Fitting a Minibinder to the Sheet of a Lipocalin-like Protein

A lone methionine, long and hydrophobic, stands out on a stretch of β-sheet rich in threonine and glycine. It belongs to the target, a lipocalin-like domain-containing protein from Streptomyces alkaliterrae.

The target sequence is: MSWAFDAFVKGRWTVESTTPGKSTLKGTVTVMADGGGNGGFTLVWAREGAPITWSGGYLLRGGHLRIDMHQAPTGMERLTGGEALTVPKEVEEGASLVLPWQPPGHRDTGDGQRLNVTYRNNVLHIVHTERNGSESVHVCTRAT

The starting design, a minibinder of 63 residues, is: MLTFEELKKRLEEPLEKYGIELKSKGKFYYFKNKKTGQKAYFPKKLASEENIEEMKKLIKMLV

Co-folded model of the target and the binder:
């Protein structure tokens, strides 16, 4: 079974994010997709005290995914988004791929970040490897 | 597609109830919680009657 990218990402997801040695963050993301590779997202991370909200837009065109962060929490303003190349236009059950990932405008540095993405049994699993080798794991499942 | 004023009128009740503003920036509308300053963006192309309930859900995410 396969889905167009917009149809795949659209809707609500529960996200659990873990970096070794740190507490797991839980969040909910809502994606509104326009069917043409453009959309908006809002992610609210649950945490003690005040929730953290990320919100912005994405554009997928010609296999190039760009994510722009319009709202980031105080202290995380350096998170302005990112880019991935060779993103498949359709997502298949059992998909497994490795995407280069980097902040906007840093594609030509040669030492980009990496996303190892799998989708299987309704679980979207993303391992984000930073330039320094640090890894974080994001486990996403459909929410109602 | 609803205009800004039409959208504001359709969402008036939750916007007033939760202290949320509707704002426009480029190709996006966004809701802003007046107390916390937190924002939720969505494309203007999706500001339609069929998406009213989804937009109400976005408002509630900011509460």
């Amino acid at each position: 079974m396969s889905w167009a990218f917009d149809a795949f990402v659209k809707g609500r997801w529960t996200v659990e994010s873990t970096t070794p040695g740190k507490s797991t963050l839980k969040g909910t993301v809502t994606v509104m997709a326009d069917g043409g590779g453009n959309g908006g997202f809002t992610l609210v991370w649950a945490r003690e005290g005040a929730p953290i909200t990320w919100s912005g837009g994405y554009l997928l065109r010609g296999g190039h995914l760009r994510i722009d962060m319009h709202q980031a929490p105080t202290g995380m303003e350096r998170l302005t988004g990112g880019e991935a190349l060779t993103v498949p236009k359709e997502v298949e059950e059992g998909a497994s791929l490795v995407l280069p990932w980097q902040p906007p405008g840093h594609r030509d540095t040669g030492d980009g970040q990496r996303l190892n993405v799998t989708y299987r049994n309704n679980v979207l699993h993303i391992v984000h490897t930073e330039r320094n080798g640090s890894e974080s794991v994001h486990v996403c499942t459909r929410a109602t | 597609m609803l205009t800004f004023e039409e959208l504001k009128k359709r969402l008036e009740e939750p916007l007033e109830k939760y202290g949320i503003e509707l704002k426009s920036k480029g190709k996006f509308y966004y809701f802003k919680n007046k107390k916390t300053g937190q924002k939720a963006y969505f494309p203007k192309k999706l500001a339609s009657e069929e998406n009213i309930e989804e937009m109400k859900k976005l408002i509630k995410m900011l509460v």

Each round mutates the best design so far, called the template. All structures and binding effects described here are inferred by computation, and none has been observed experimentally.

The first round changes phenylalanine 28 to proline in the binder's second strand and alanine 40 to glycine in its third. The starting design cannot be placed reliably on the target, so neither residue has assignable contacts. Upon these mutations, the complex is predicted to form less readily. Placement stays uncertain, but proline and glycine both tend to destabilize strands, which may account for the loss.

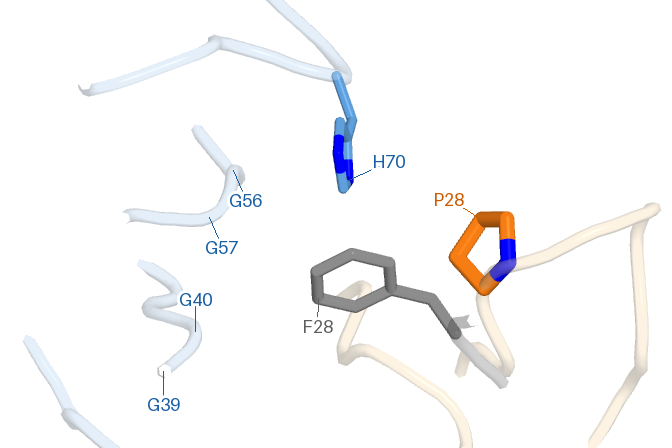
Phenylalanine 28 to proline, with the old side chain in gray, the new in orange, and target residues, including Gly57 and His70, in blue. Each close-up shows one of several predicted models, with close polar atoms joined by dashes; the discussion ignores those that don't recur across predictions.

The binder is next altered by proline 43 to isoleucine, in the third strand, again without known contacts. Its predicted grip is thereby loosened. No dependable model of the complex emerges to explain why.

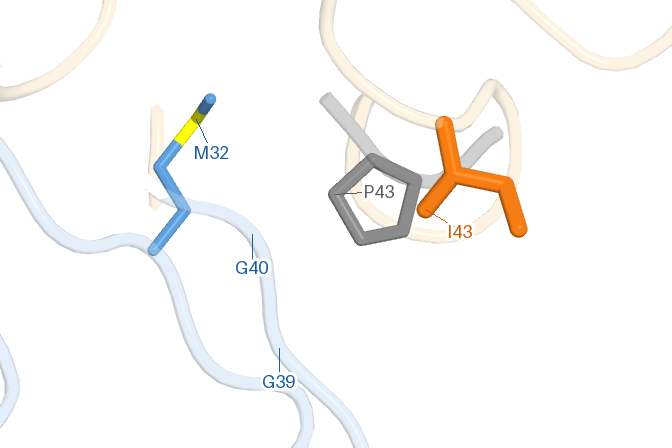
Proline 43 to isoleucine, with target Met32, Gly39 and Gly40.

The third round changes lysine 57 to glutamate in the second helix of the still unplaced binder. Judged against the template, the variant's modelled hold is firmer, and it becomes the new template. The binder now has a defined placement, with Glu57 grazing target Arg12. Removing a positive charge near that arginine plausibly relieves repulsion.

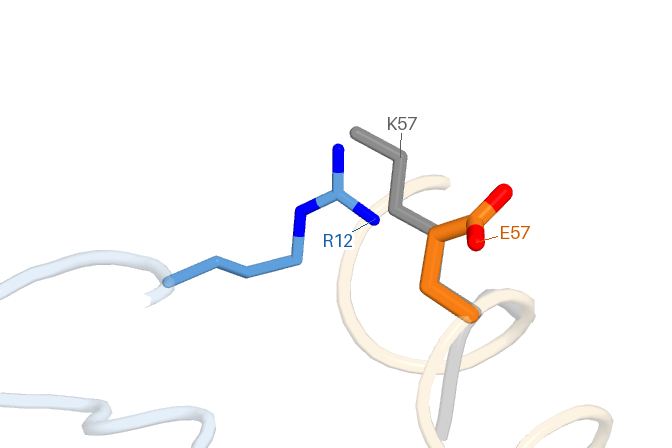
Lysine 57 to glutamate, with target Arg12.

The fourth round combines phenylalanine 28 to leucine with alanine 40 to threonine. The old residues rest against target Gly57 and Thr42, respectively. Carrying both mutations, the design is expected to bind more weakly than the template. Its placement becomes uncertain, perhaps through loss of the flat ring, crowding at position 40, or both.

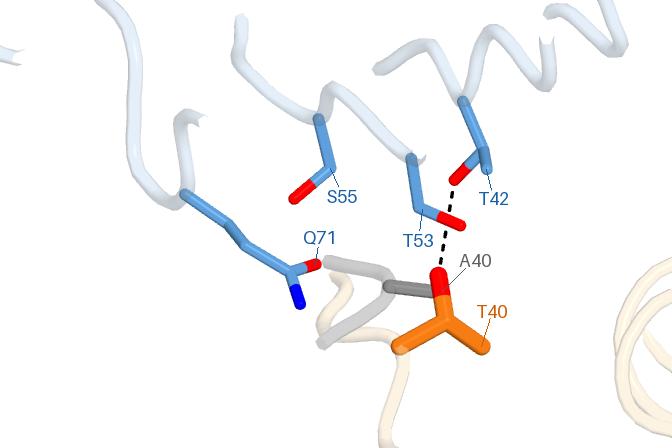
Alanine 40 to threonine, with target Thr42, Thr53, Ser55 and Gln71.

Tyrosine 41 to methionine follows. This third-strand tyrosine lies against target Ser55 and His70 and makes a backbone hydrogen bond to the serine. Upon its replacement, the complex is predicted to form far less readily, and no reliable arrangement remains. Methionine offers the same backbone, so the ring probably helps hold the strand in position.

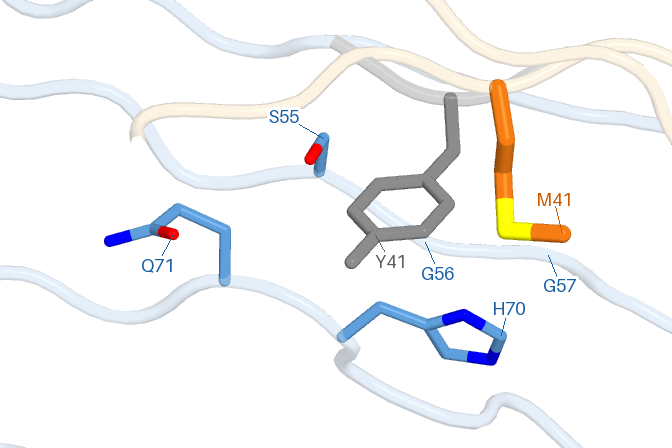
Tyrosine 41 to methionine, with target Ser55, His70 and Gln71.

In the sixth round the binder is altered by alanine 40 to threonine alone, at the contact with target Thr42. Its computed grip is greatly loosened, and its placement is lost. A branched side chain seems not to fit where the methyl group sits.

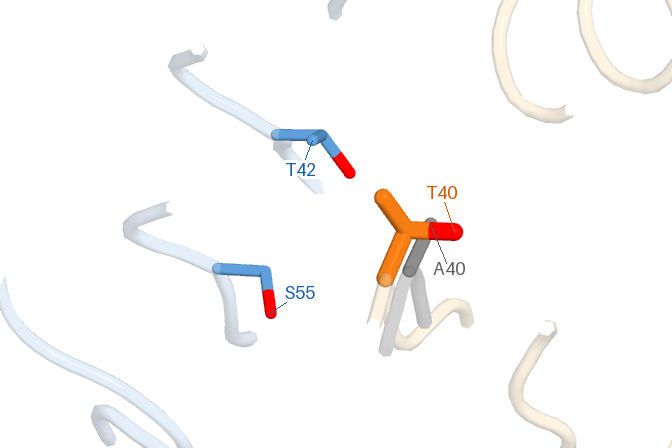
Alanine 40 to threonine, with target Thr42 and Ser55.

The seventh round changes leucine 46 to phenylalanine in a loop and asparagine 51 to serine in the second helix. Both old residues touch target Met32, and the leucine also meets target Ala33 and Asp34. Against the template, the predicted hold is much looser, with no settled binding geometry. Packing around the methionine may be disrupted, although the two effects cannot be separated.

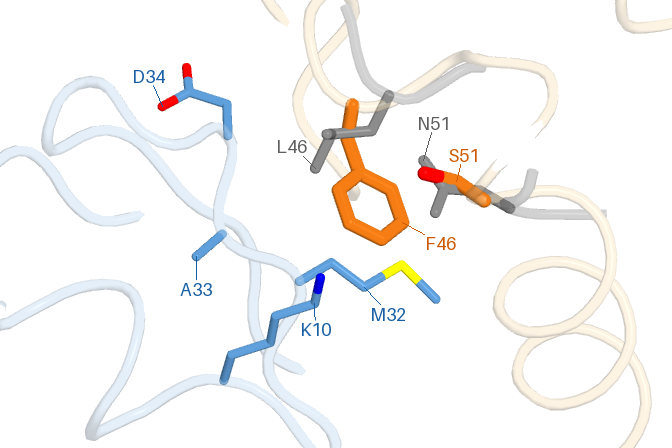
Leucine 46 to phenylalanine and asparagine 51 to serine, with target Lys10, Met32, Ala33 and Asp34.

Next, alanine 40 to serine accompanies methionine 61 to threonine. The alanine meets target Thr42, while the methionine reaches from the second helix across target Thr28, Thr30, Thr42 and Val44. Carrying this pair, the design is predicted to be a far weaker binder and cannot be placed with confidence. Threonine is probably too short to cover that patch, though the serine may also contribute.

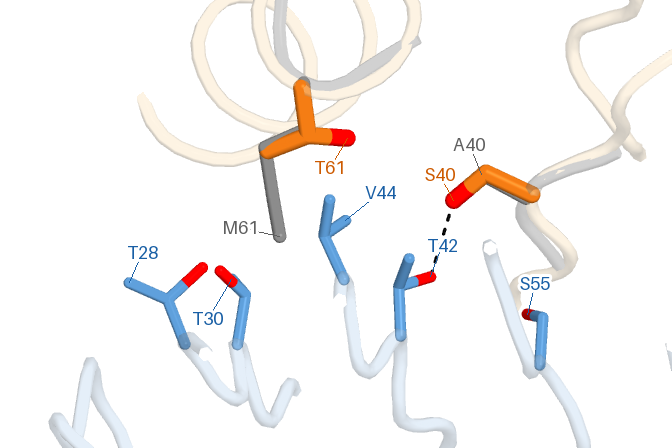
Methionine 61 to threonine and alanine 40 to serine, with target Thr28, Thr30, Thr42 and Val44.

The ninth round changes phenylalanine 28 to glutamine, where the ring lies on target Gly57. Upon this mutation, the modelled complex forms less readily and loses its definition. Glycine leaves the sheet's backbone exposed, and a flat ring may cover it better than proline, leucine or glutamine can.

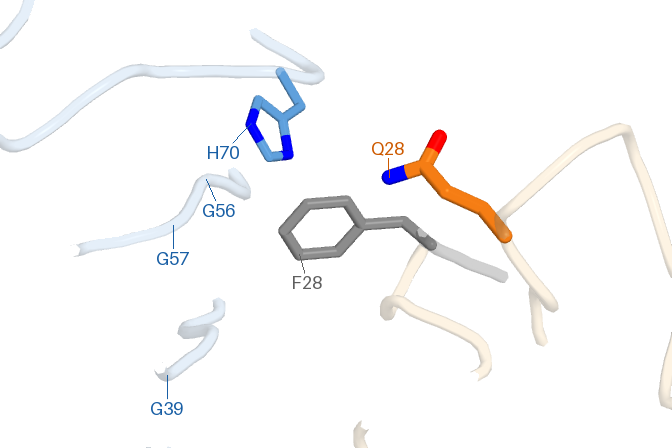
Phenylalanine 28 to glutamine, with target Gly39, Gly56, Gly57 and His70.

The binder is then altered by glutamate 57 to glutamine, at the light contact with target Arg12. Its predicted grip stays about as it was, and the template keeps glutamate. Glutamine grazes the same arginine, suggesting that the earlier gain owes more to removing lysine than to adding a negative charge.

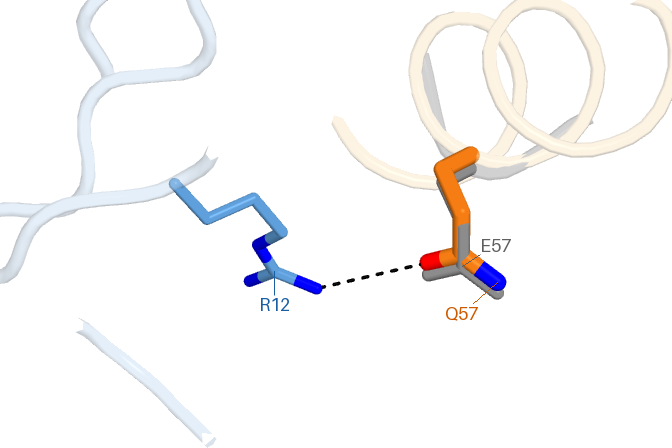
Glutamate 57 to glutamine, with target Arg12.

The eleventh round changes alanine 40 to methionine, opposite target Thr42. Judged against the template, the computed hold is far looser, and the binder finds no clear seat. Even a flexible hydrophobic side chain appears too large for this space.

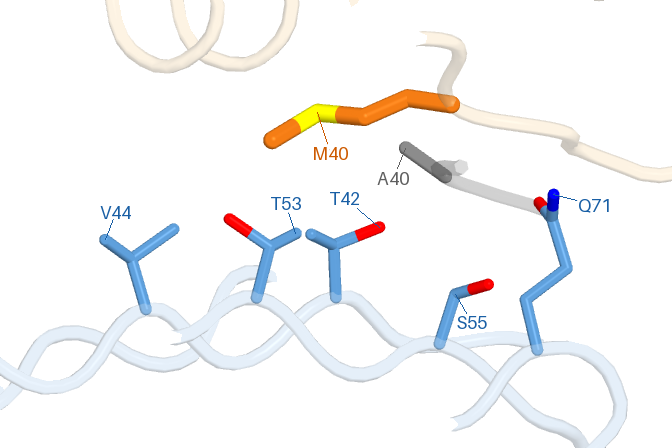
Alanine 40 to methionine, with target Thr42, Val44, Thr53 and Ser55.

The twelfth round pairs lysine 45 to glutamine with leucine 58 to isoleucine. The loop lysine brushes target Asp34 and Asn38, and the helical leucine rests on target Thr30. Carrying both, the design is expected to bind far more strongly, and it becomes the template. Gln45 keeps the same faint contacts, whereas Ile58 reaches target Thr42 as well as Thr30. Elsewhere, binder Phe28 moves from target Gly57 to His70, binder Leu46 gains target Gly39, and binder Glu50 gains a backbone hydrogen bond to target Lys10. Binder Gln38 leaves target Thr53, and binder Lys39 loses its backbone hydrogen bond to target Gln71. Isoleucine may reseat the helix on the threonines, but neither mutation is tested alone.

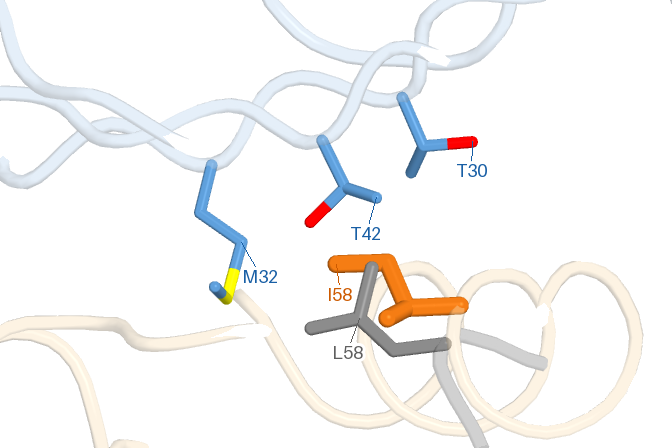
Leucine 58 to isoleucine, with target Thr30, Met32 and Thr42.

Glutamine 38 to leucine comes next, together with glutamate 54 to glutamine. The third-strand glutamine hydrogen-bonds to the backbone of target Pro51. The helical glutamate lies against target Lys10, Thr30 and Met32 and forms a salt bridge with the lysine. Upon these mutations, the complex is predicted to form less readily. Leu38 merely rests on the proline, and Gln54 loses the lysine while keeping its other neighbours. Either missing polar interaction could explain the decline.

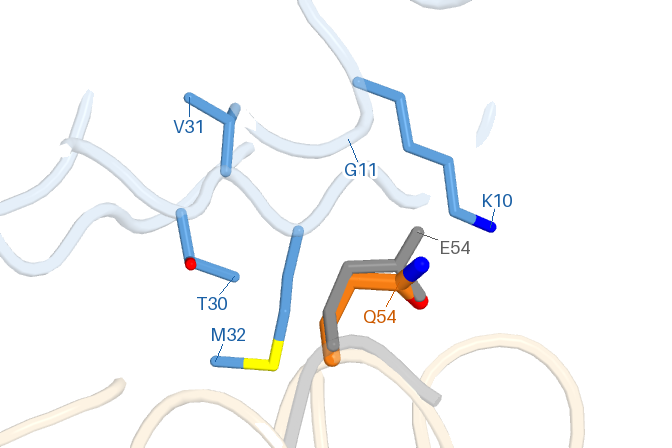
Glutamate 54 to glutamine, with target Lys10, Thr30 and Met32.

In the fourteenth round the binder is altered by glutamine 45 to arginine, near target Asp34 and Asn38, and glutamate 54 to glutamine, at the bridge to target Lys10. Its modelled grip is greatly loosened. Arg45 forms a salt bridge with target Asp34, and Gln54 hydrogen-bonds to the backbone of target Val31 but leaves target Lys10 and Thr30. Binder Glu50 and Asn51 also lose hydrogen bonds, so the new interactions apparently cannot offset a disturbed second helix.

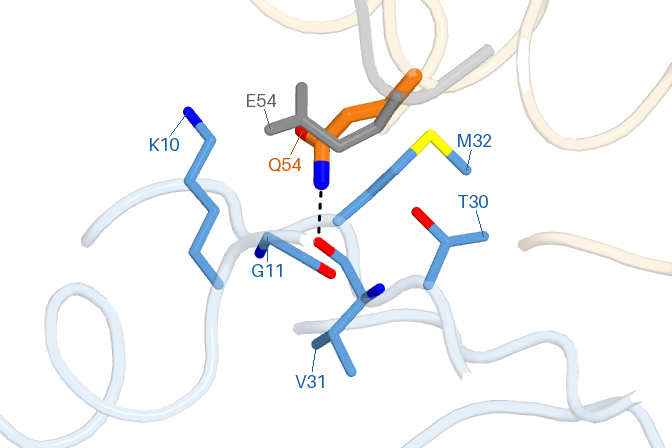
Glutamate 54 to glutamine, with target Lys10, Thr30, Val31 and Met32.

The fifteenth round changes leucine 62 to arginine near the end of that helix, where the leucine just reaches target Thr53. Against the template, the predicted hold is looser. Arg62 finds no lasting partner, and although binder Val63 gains a backbone hydrogen bond to target Thr53, binder Met61 loses target Thr30 and Thr42. The cost is probably indirect, arising from this lost packing.

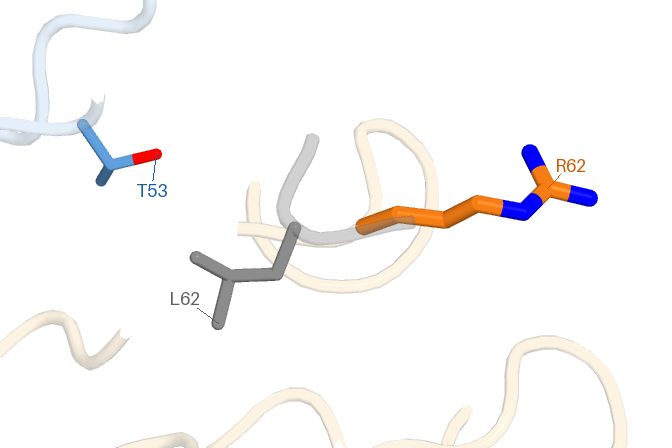
Leucine 62 to arginine, with target Thr53.

The sixteenth round combines glutamate 6 to glutamine with glutamine 45 to arginine. The first-helix glutamate has no persistent contact, and the loop glutamine skims target Asp34 and Asn38. Carrying both, the design is expected to bind much like the template, which is retained. Gln6 stays off the interface and Arg45 only brushes target Asn38, so little seems to be at stake.

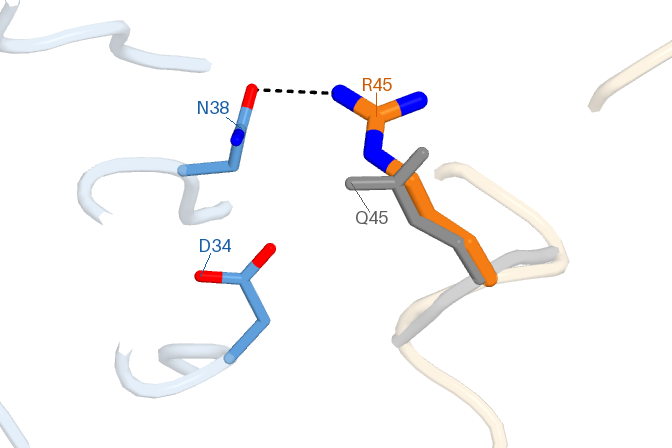
Glutamine 45 to arginine, with target Asp34 and Asn38.

The seventeenth round changes glutamine 45 to arginine alone, beside the same two target residues. Upon this mutation, the complex is predicted to form about as readily, and the template stands. Arginine touches both only lightly. This tolerance suggests that the fourteenth round's loss comes from replacing binder Glu54, by itself or in combination with the arginine.

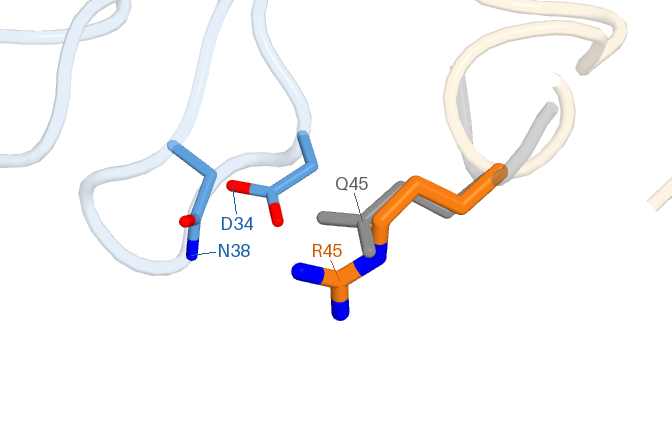
Glutamine 45 to arginine, shown beside target Asp34 and Asn38.

The best design is that of the twelfth round, carrying lysine 45 to glutamine, lysine 57 to glutamate and leucine 58 to isoleucine. It is predicted to bind far better than the start, through a confidently modelled interface.

Its sequence is: MLTFEELKKRLEEPLEKYGIELKSKGKFYYFKNKKTGQKAYFPKQLASEENIEEMKEIIKMLV

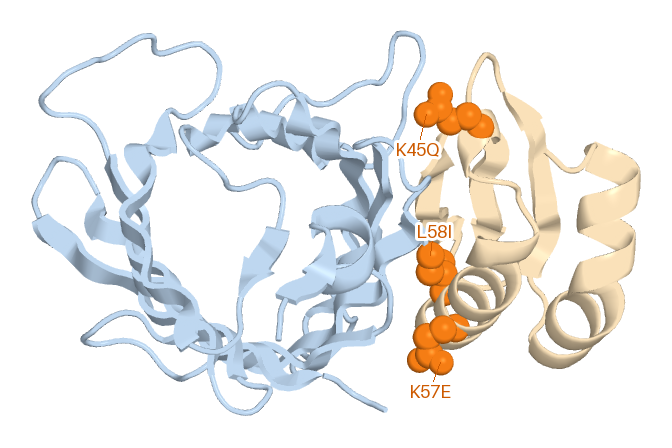
The whole final complex, with the target in pale blue, the binder in pale orange, and side chains that differ from the start as orange spheres.

The predictions favor a binder whose second helix covers the target's threonines with hydrophobic side chains: isoleucine at 58 over Thr30 and Thr42, and a long methionine at 61 extending to Thr28 and Val44. Target Met32 is enclosed by binder Phe42, Asn51, Glu54 and Met55, with Leu46 alongside. Glutamate appears preferred at binder position 54, opposite target Lys10. Binder Glu57 forms a salt bridge with target Arg12 in the final model, although glutamine serves as well in an earlier template.

On the binder's strands, the predictions favor aromatic rings at 28 and 41, a small alanine at 40, and possibly a hydrogen-bond donor at 38. Loop position 45 accepts glutamine or arginine. They argue against bulk at 40, lysine at 57, arginine at 62, and mutations that pull the second helix away from the target's sheet.